Changing a nanobody against AlpA, round by round

The target was AlpA, a prophage CP4-57 regulatory protein from Vibrionaceae: MFLSSPQSSLLRSAQAASVLGVSKATLYKHIQMGILPASIKMGPGSVAWLESELDAVISARIAGYSESDIKELVSQITAQRKLSFKEAK

The starting binder was a nanobody: QVQLVESGGGSVQAGGSLRLSCAASGSTLRILQAGWFRQAPGKEREGVAALYSGDGSTYYANSVKGRFTVSLDNAKNTVYLQMNSLKPEDTALYYCAALILRPPSSRRDLLREYWGQGTQVTVSA

Co-folded model of the target and the binder:
């Protein structure tokens, strides 16, 4: 599975917001709306975003996905995380 | 519907070179990640090289660093593997894999990992 590869850059909230061209507040608002992937827990008190997942959403927006199409894409990204976590053992 | 088609495999003497190609056909908006994997008889499939189109970063297995180069031609939706200084231990079936973003009309398959059928590389001593 490429999407959740260890080689993908891990971003803090400020870096994730910067890559997306939005504020941190907007980042979290869009996650709540289901149009951006949520952070991944990296350990106690530590979260990160996968740059590859954000790139997928950015690329979809540039390609003209509607908001409903973006929500579906984010849903598919999230579903793939659960499969990758299970296979990582 | 997307298909990955590998080409460029064959037989070569040790020290030689081959260039593998992997063309994505069908409705492809963007190749977000791509890579090459190989499987020798009786062994597990292993990753050889990968490319991430976002930041352009690459990954190589230690056994091929300095000898193999992965690249992507976005205009042709084609991934390449340049293999130089080939060794008999590089003999394997080589598979292309790619994470592909598709048009919204694809519905349930908006972002999926695709695999080619494989192309044989045989390196004789």

Numbering runs sequentially along each chain rather than by an antibody scheme. All structures and binding outcomes here came from computation, and none was measured.

The site combined the target's N-terminal segment with a largely helical surface. At the start, the target's Phe2 lay among the binder's Gln33, Phe37, Ala97 and Leu99. The binder's CDR1 loop touched the target's Ala56 and Ala63, CDR2 met its Ser5 and Gln7, and the long CDR3 reached across its Tyr65, Leu73, Gln76 and Gln80. Each round altered the best design so far, and every changed residue was the binder's.

Round 1 put tryptophan in place of Leu99, a CDR3 residue resting against the target's Phe2 and Leu3. The predicted effect was reduced engagement, and the change was dropped. The variant could not be placed reliably on the target, so no contacts explained the loss.

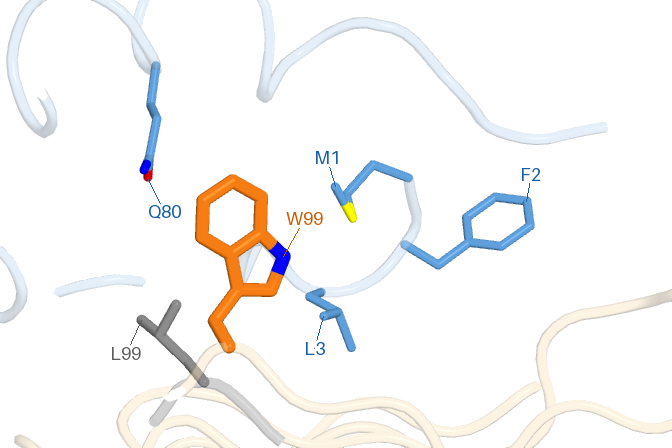
Tryptophan in place of Leu99 near the target's Phe2 and Leu3, with the old side chain gray, the new one orange and target residues blue. The close-ups each come from a single predicted structure, whose polar contacts are dashed; the description keeps to bonds found in a majority of the models.

Round 2 tried phenylalanine in place of Ala34, in CDR1, which only grazed the target's Phe2. The predicted outcome was a decline in binding. No dependable model emerged. This position usually points into a nanobody's core, where a ring may have been hard to fit.

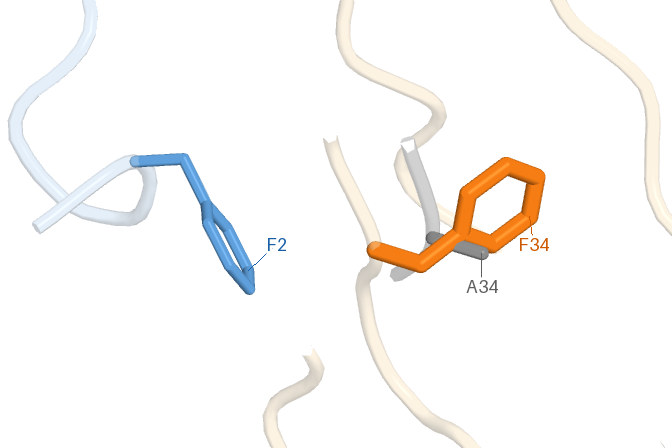
Phenylalanine in place of Ala34, with the target's Phe2.

Round 3 combined tyrosine in place of Leu32, which lay against the target's Ala56, with phenylalanine in place of Arg102, whose backbone hydrogen-bonded to the target's Tyr65. Contact was expected to weaken sharply, and both were discarded. With the binder's placement uncertain, neither ring could be singled out.

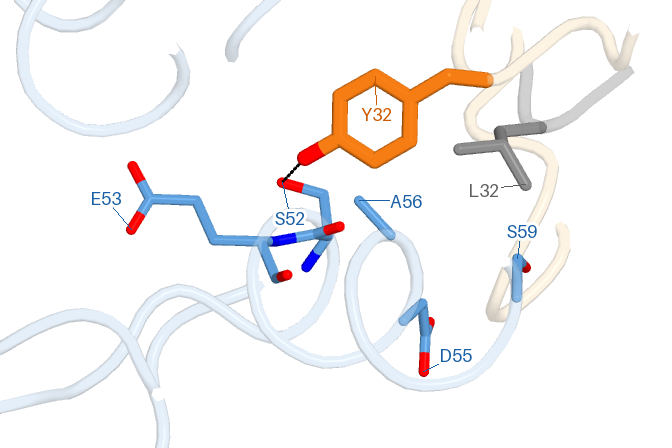
Tyrosine in place of Leu32, near the target's Asp55, Ala56 and Ser59.

Round 4 brought lysine in place of Arg30, which brushed the target's Ser59, and isoleucine in place of Leu101, which sat against its Ser59, Ala60 and Leu73. The modelled verdict was a loss of affinity. There was no trustworthy structure to say why, though isoleucine branches closer to the backbone than leucine and may have fitted less well.

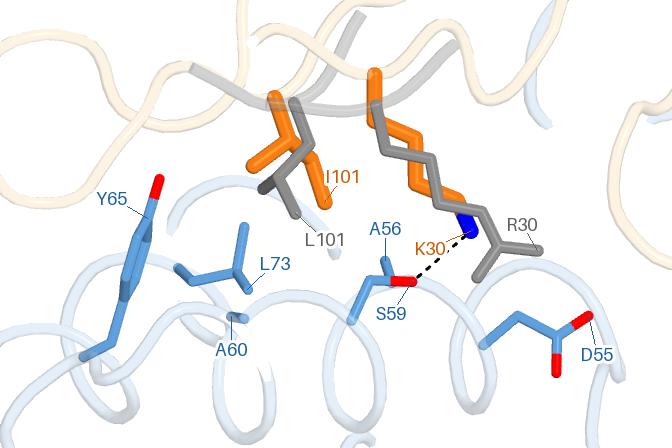
Isoleucine in place of Leu101 and lysine in place of Arg30, with the target's Ser59, Ala60 and Leu73.

Round 5 used phenylalanine in place of Leu32, beside the target's Ala56, and glutamate in place of Arg107, whose backbone bonded to the target's Gln76. Set against the best design so far, still the original, its predicted binding was inferior. The complex was too uncertain to interpret. Crowding at position 32 was possible, as was a cost from reversing the charge at 107.

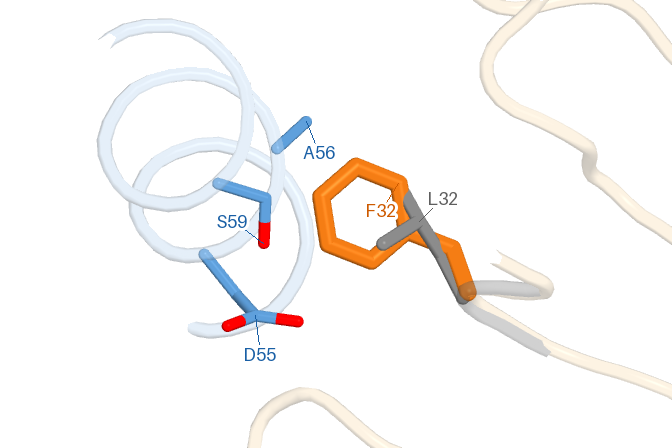
Phenylalanine in place of Leu32, overlaid on the earlier design's pose, with the target's Asp55, Ala56 and Ser59.

Round 6 introduced glutamine in place of Asp109, which skimmed the target's Gln76, and phenylalanine in place of Leu110, which lay on its Glu72, Leu73 and Gln76 and made a backbone hydrogen bond to that glutamine. Predicted binding went up, and both changes were kept.

Phe110 preserved those contacts and extended to the target's Tyr65 and Asp69, while Gln109 stayed peripheral. The binder shifted, its Arg30 gaining a salt bridge and its Ser53 a hydrogen bond with the target's Asp55, while its Gln33, Tyr52 and Tyr59 gave up N-terminal contacts. The ring plausibly covered more surface, but removing a negative charge near an acidic helix could also have helped.

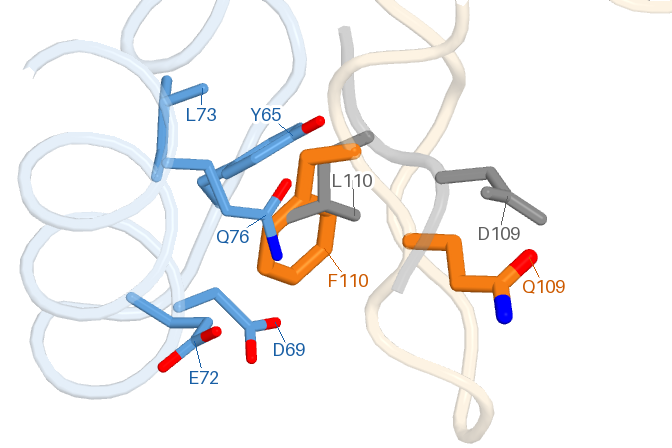
Phenylalanine in place of Leu110 and glutamine in place of Asp109, with the target's Tyr65, Asp69, Glu72, Leu73 and Gln76.

Round 7 paired tryptophan in place of Leu99, now against the target's Gln80, with glycine in place of Arg108. That arginine hydrogen-bonded to the target's Ser68, formed a salt bridge with its Asp69 and leaned on its Glu72. Predicted engagement was reduced, and the pair was set aside. Trp99 touched the target's Met1 and Phe2 and bonded to its Gln80, but Gly108 held only a backbone bond to the target's Gln76. Losing the arginine's polar network probably outweighed anything the ring added.

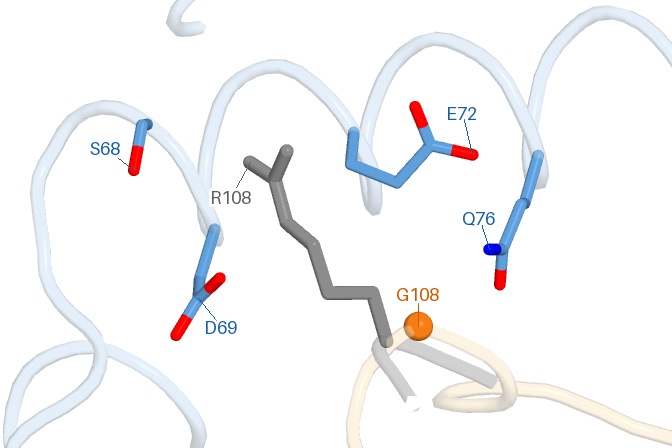
Glycine in place of Arg108, with the target's Ser68, Asp69, Glu72 and Gln76.

Round 8 tested valine in place of Gln109 and aspartate in place of Glu113, CDR3 residues in faint contact with the target's Gln76 and Met1 respectively. The computed outcome was a steep decline in binding. Both new side chains remained marginal, and the binder's Arg30 lost its packing with the target's Asp55. These small differences did not explain so large a drop.

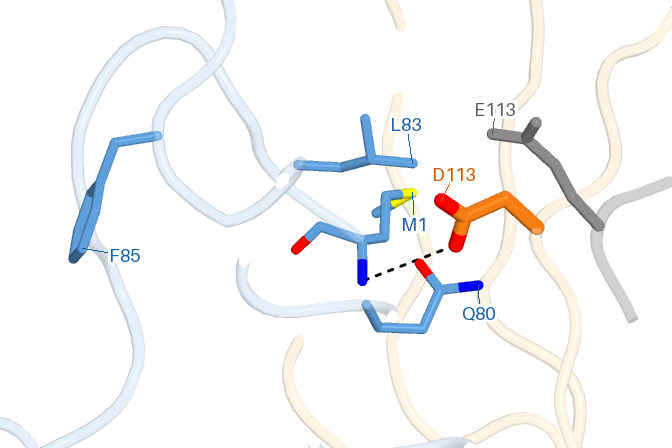
Aspartate in place of Glu113, with the target's Met1, Gln80 and Leu83.

Round 9 put arginine in place of Gly54 and serine in place of Asp55, both in CDR2. The glycine had hardly met the target's Glu51 and Asp55. The binder's aspartate had hydrogen-bonded to the target's Ser9, but sat close to the like charge of its Glu51. Contact was expected to strengthen, and both changes were carried forward.

Arg54 settled against the target's Val19 and Asp55, and Ser55 hydrogen-bonded to its Glu51. The binder's Gln33 gained a bond to the target's Ser52, although its Ser53 lost the one to the target's Asp55. Relief of repulsion and added packing were both likely contributors, and their shares could not be separated.

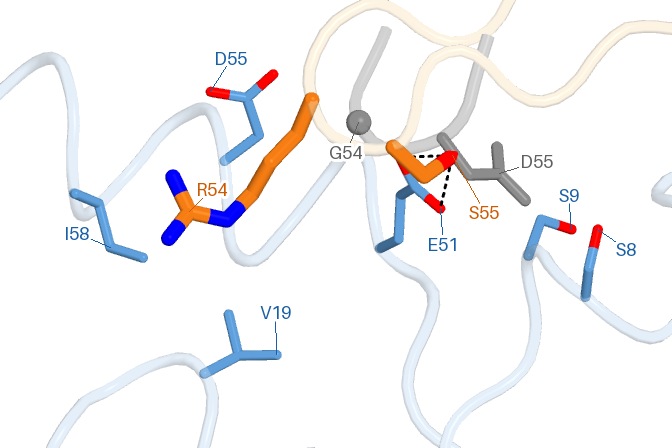
Serine in place of Asp55 and arginine in place of Gly54, with the target's Ser9, Val19, Glu51 and Asp55.

Round 10 tried tyrosine in place of Ser55, the partner of the target's Glu51, and lysine in place of Phe110, which spanned the target's Tyr65, Leu73 and their neighbors. The prediction was a large loss of affinity. Lys110 formed salt bridges with the target's Asp69 and Glu72 but left its Leu73, and Tyr55 made no hydrogen bond to the target's Glu51. The binder moved, breaking its Arg30 salt bridge. New charge pairs apparently could not make up for what was lost.

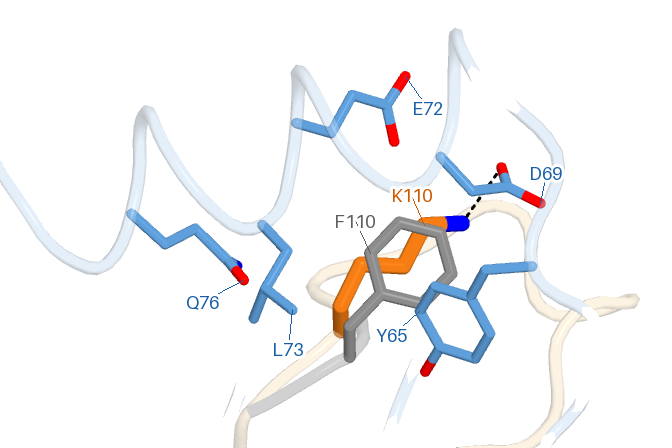
Lysine in place of Phe110, with the target's Tyr65, Asp69, Glu72 and Leu73.

Round 11 combined methionine in place of Ala98, at the fringe of the target's Met1 and Phe2, with asparagine in place of Phe110, the ring over its Tyr65 and Leu73. Against the best design so far, modelled binding was far inferior. Asn110 retained only the backbone bond to the target's Gln76, Met98 added little, and the binder's Leu29 and Arg30 lost their contacts. This again suggested that position 110 needed a broad nonpolar side chain.

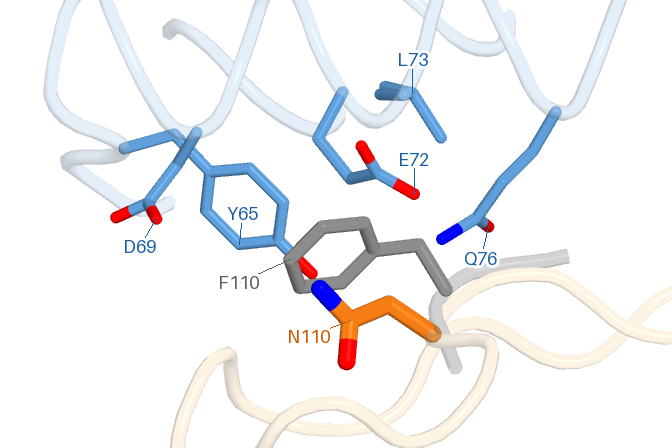
Asparagine in place of Phe110, with the target's Tyr65, Leu73 and Gln76.

Round 12 brought phenylalanine in place of Leu32, then against the target's Asp55 and Ala56, and glycine in place of Arg54, which touched its Val19 and Asp55. Predicted binding went down steeply, with no credible arrangement of the complex. Every aromatic tried at position 32 had now accompanied a loss, hinting at limited room, although none was tested alone.

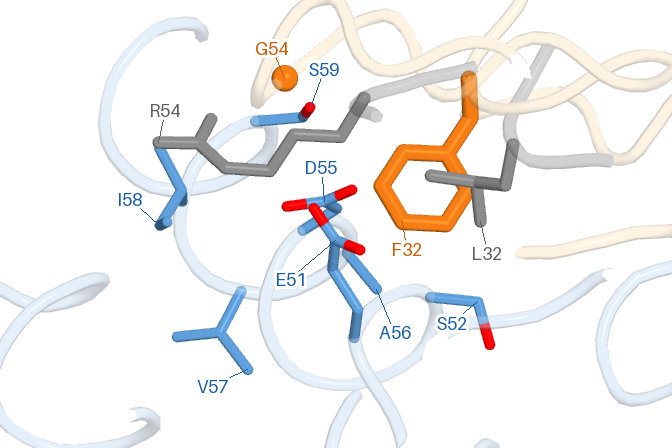
Phenylalanine in place of Leu32 and glycine in place of Arg54, with the target's Glu51, Asp55 and Ala56.

Round 13 put tryptophan in place of Leu99, which at this stage rested on the target's Phe2. Predicted engagement improved, and the change was kept. Trp99 held on to the target's Phe2, reached its Ser52 and Glu53, and hydrogen-bonded to its Gln80. The binder's Leu111 also gained contacts with the target's Leu73 and Gln80.

Tryptophan offers both a wide ring and a hydrogen-bond donor, which suited this mixed surface. The same change had lost in round 1, so its value evidently depended on the changes kept since. Unlike round 7, this round also left the binder's Arg108 intact.

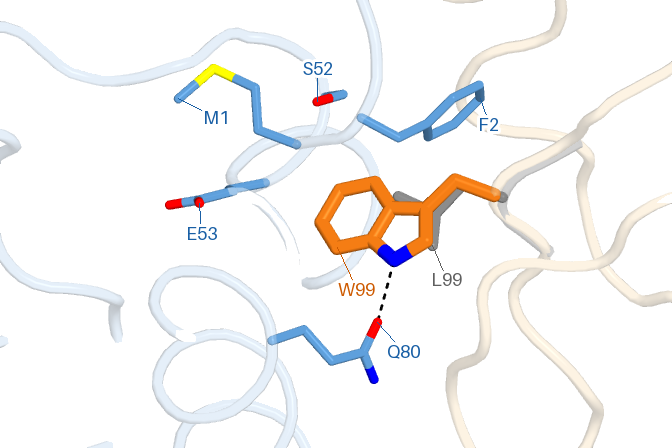
Tryptophan in place of Leu99, with the target's Phe2, Ser52, Glu53 and Gln80.

Round 14 tested threonine in place of Ala50, a CDR2 residue touching the target's Leu3. The predicted outcome was essentially no change, so alanine stayed. Thr50 had no consistent partner on the target, suggesting that the original contact mattered little.

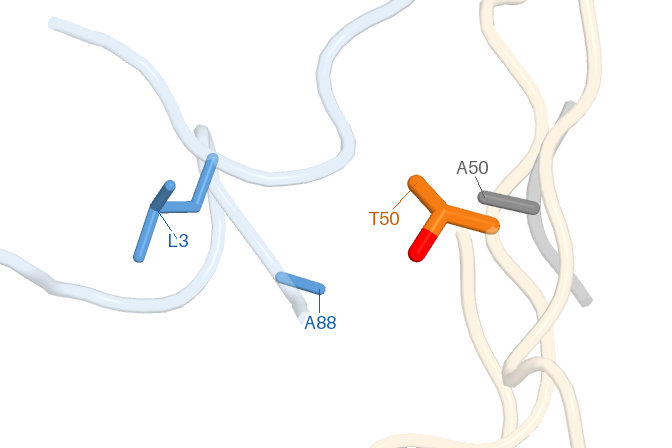
Threonine in place of Ala50, with the target's Leu3 and Ala88.

Round 15 used glutamate in place of Arg30, which was salt-bridged to the target's Asp55, and alanine in place of Ser53, which grazed the same residue. Contact was expected to weaken greatly. Glu30 bonded to the target's Ser59 instead, Ala53 had no lasting contact, and the binder's Leu32, Tyr52 and Arg54 each lost packing. Turning an attraction into a repulsion was the likeliest cause.

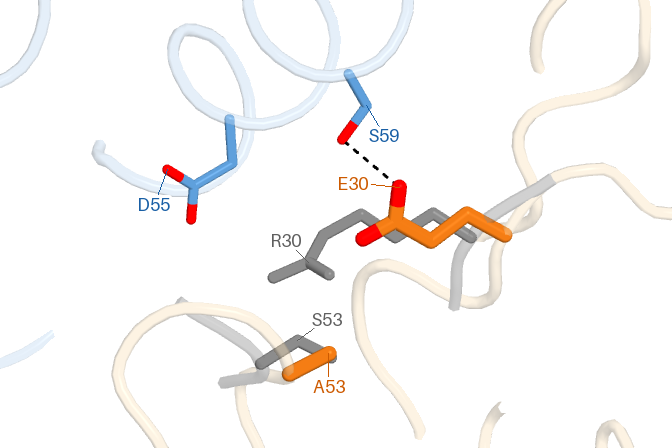
Glutamate in place of Arg30 and alanine in place of Ser53, with the target's Asp55 and Ser59.

Round 16 introduced methionine in place of Ala50, next to the target's Leu3, and tryptophan in place of Ala98, just within reach of its Phe2. The modelled verdict was a heavy loss of affinity. Neither side chain found a stable partner, and the binder shifted, losing its Arg30 salt bridge. The extra bulk may have disturbed the nanobody's own packing.

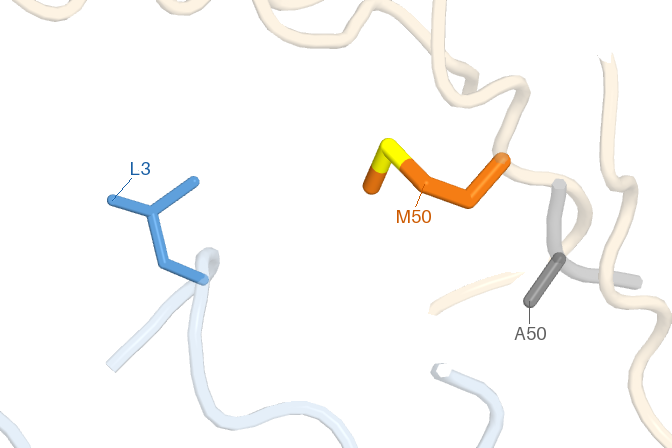
Methionine in place of Ala50, with the target's Leu3.

Round 17 paired proline in place of Leu29, which lay on the target's Ala63, with glutamate in place of Gln33, which touched its Phe2 and hydrogen-bonded to its Ser52. Predicted binding was far inferior to that of the best design so far. No reliable complex was obtained. Proline could have distorted CDR1, or glutamate could have been repelled by the target's nearby acidic residues.

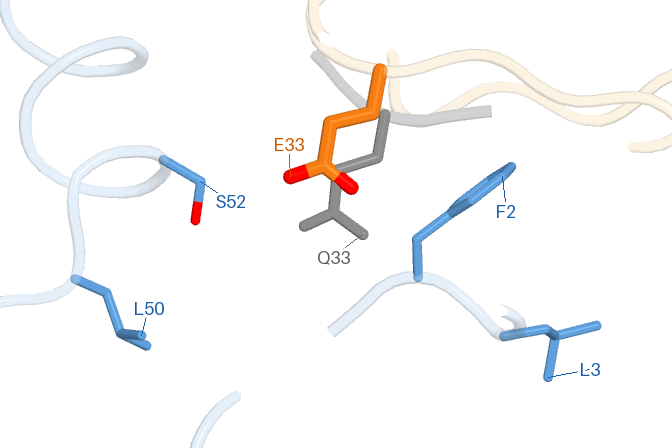
Glutamate in place of Gln33, with the target's Phe2, Leu3 and Ser52.

Round 18 tried serine in place of Leu111, which nestled against the target's Leu73, Ile77 and Gln80, and leucine in place of Glu113, now touching its Phe2. Predicted binding fell a long way. The binder could not be positioned with any certainty, but a small polar serine would probably have left that hydrophobic patch uncovered.

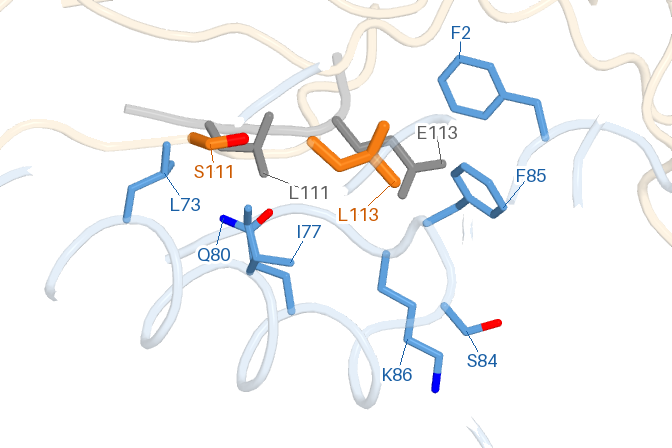
Serine in place of Leu111 and leucine in place of Glu113, with the target's Phe2, Leu73, Ile77 and Gln80.

Round 19 put leucine in place of Arg30, the partner of the target's Asp55, and leucine in place of Glu113, beside its Phe2. Predicted engagement was greatly reduced. Both leucines made only glancing contact, and the binder slid, losing its Leu29 contact and the hydrogen bond from its Gln33. The binder's Arg54 took over the salt bridge to the target's Asp55, which apparently was not enough.

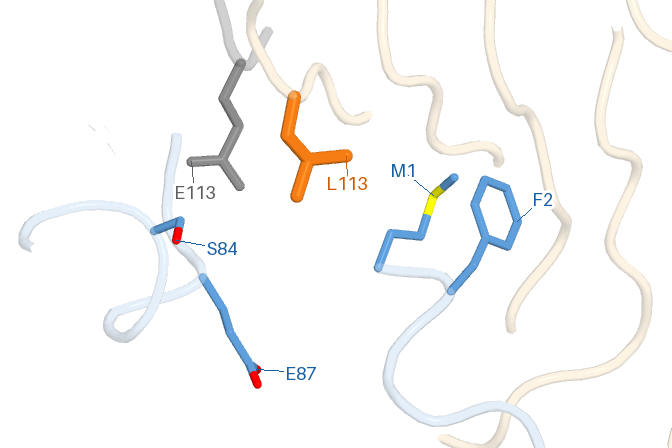
Leucine in place of Glu113, with the target's Met1 and Phe2.

The best design overall came from round 13 and carried Arg54, Ser55, Trp99, Gln109 and Phe110. It was predicted to bind far better than the starting nanobody, with moderate confidence in the modelled interface.

Its sequence was: QVQLVESGGGSVQAGGSLRLSCAASGSTLRILQAGWFRQAPGKEREGVAALYSRSGSTYYANSVKGRFTVSLDNAKNTVYLQMNSLKPEDTALYYCAAWILRPPSSRRQFLREYWGQGTQVTVSA

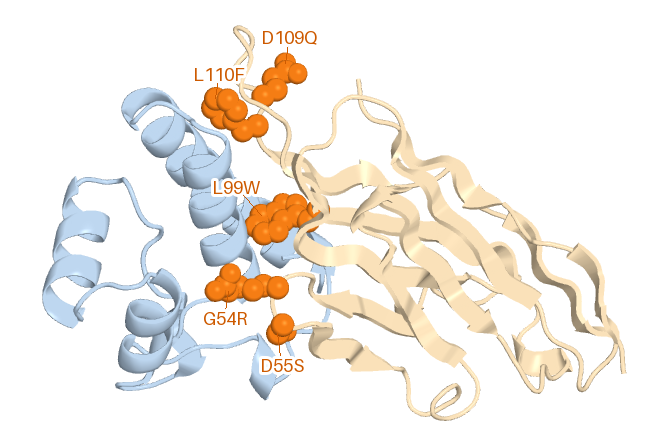
The final complex, with the target pale blue, the binder pale orange and the side chains that differ from the start as orange spheres.

For this target, the predictions favored a hydrophobic CDR3 edged with polar contacts. That meant phenylalanine at binder position 110 over the target's Tyr65 and Leu73, leucines at 101 and 111 against the helices, and arginine at 108 reaching the target's Asp69. Tryptophan at 99 linked the target's Phe2 and Gln80, but helped only once other changes were in place. Facing the target's acidic Glu51 and Asp55, the predictions favored arginines at binder positions 30 and 54 and a small, neutral hydrogen-bond partner at 55.

They disfavored acids at binder positions 30 and 33, aromatics at 32 and 34, bulk at 98, polar side chains at 110 and 111, and replacing Glu113. Most of these preferences came from paired changes, so they were less certain than the results of changes tested alone.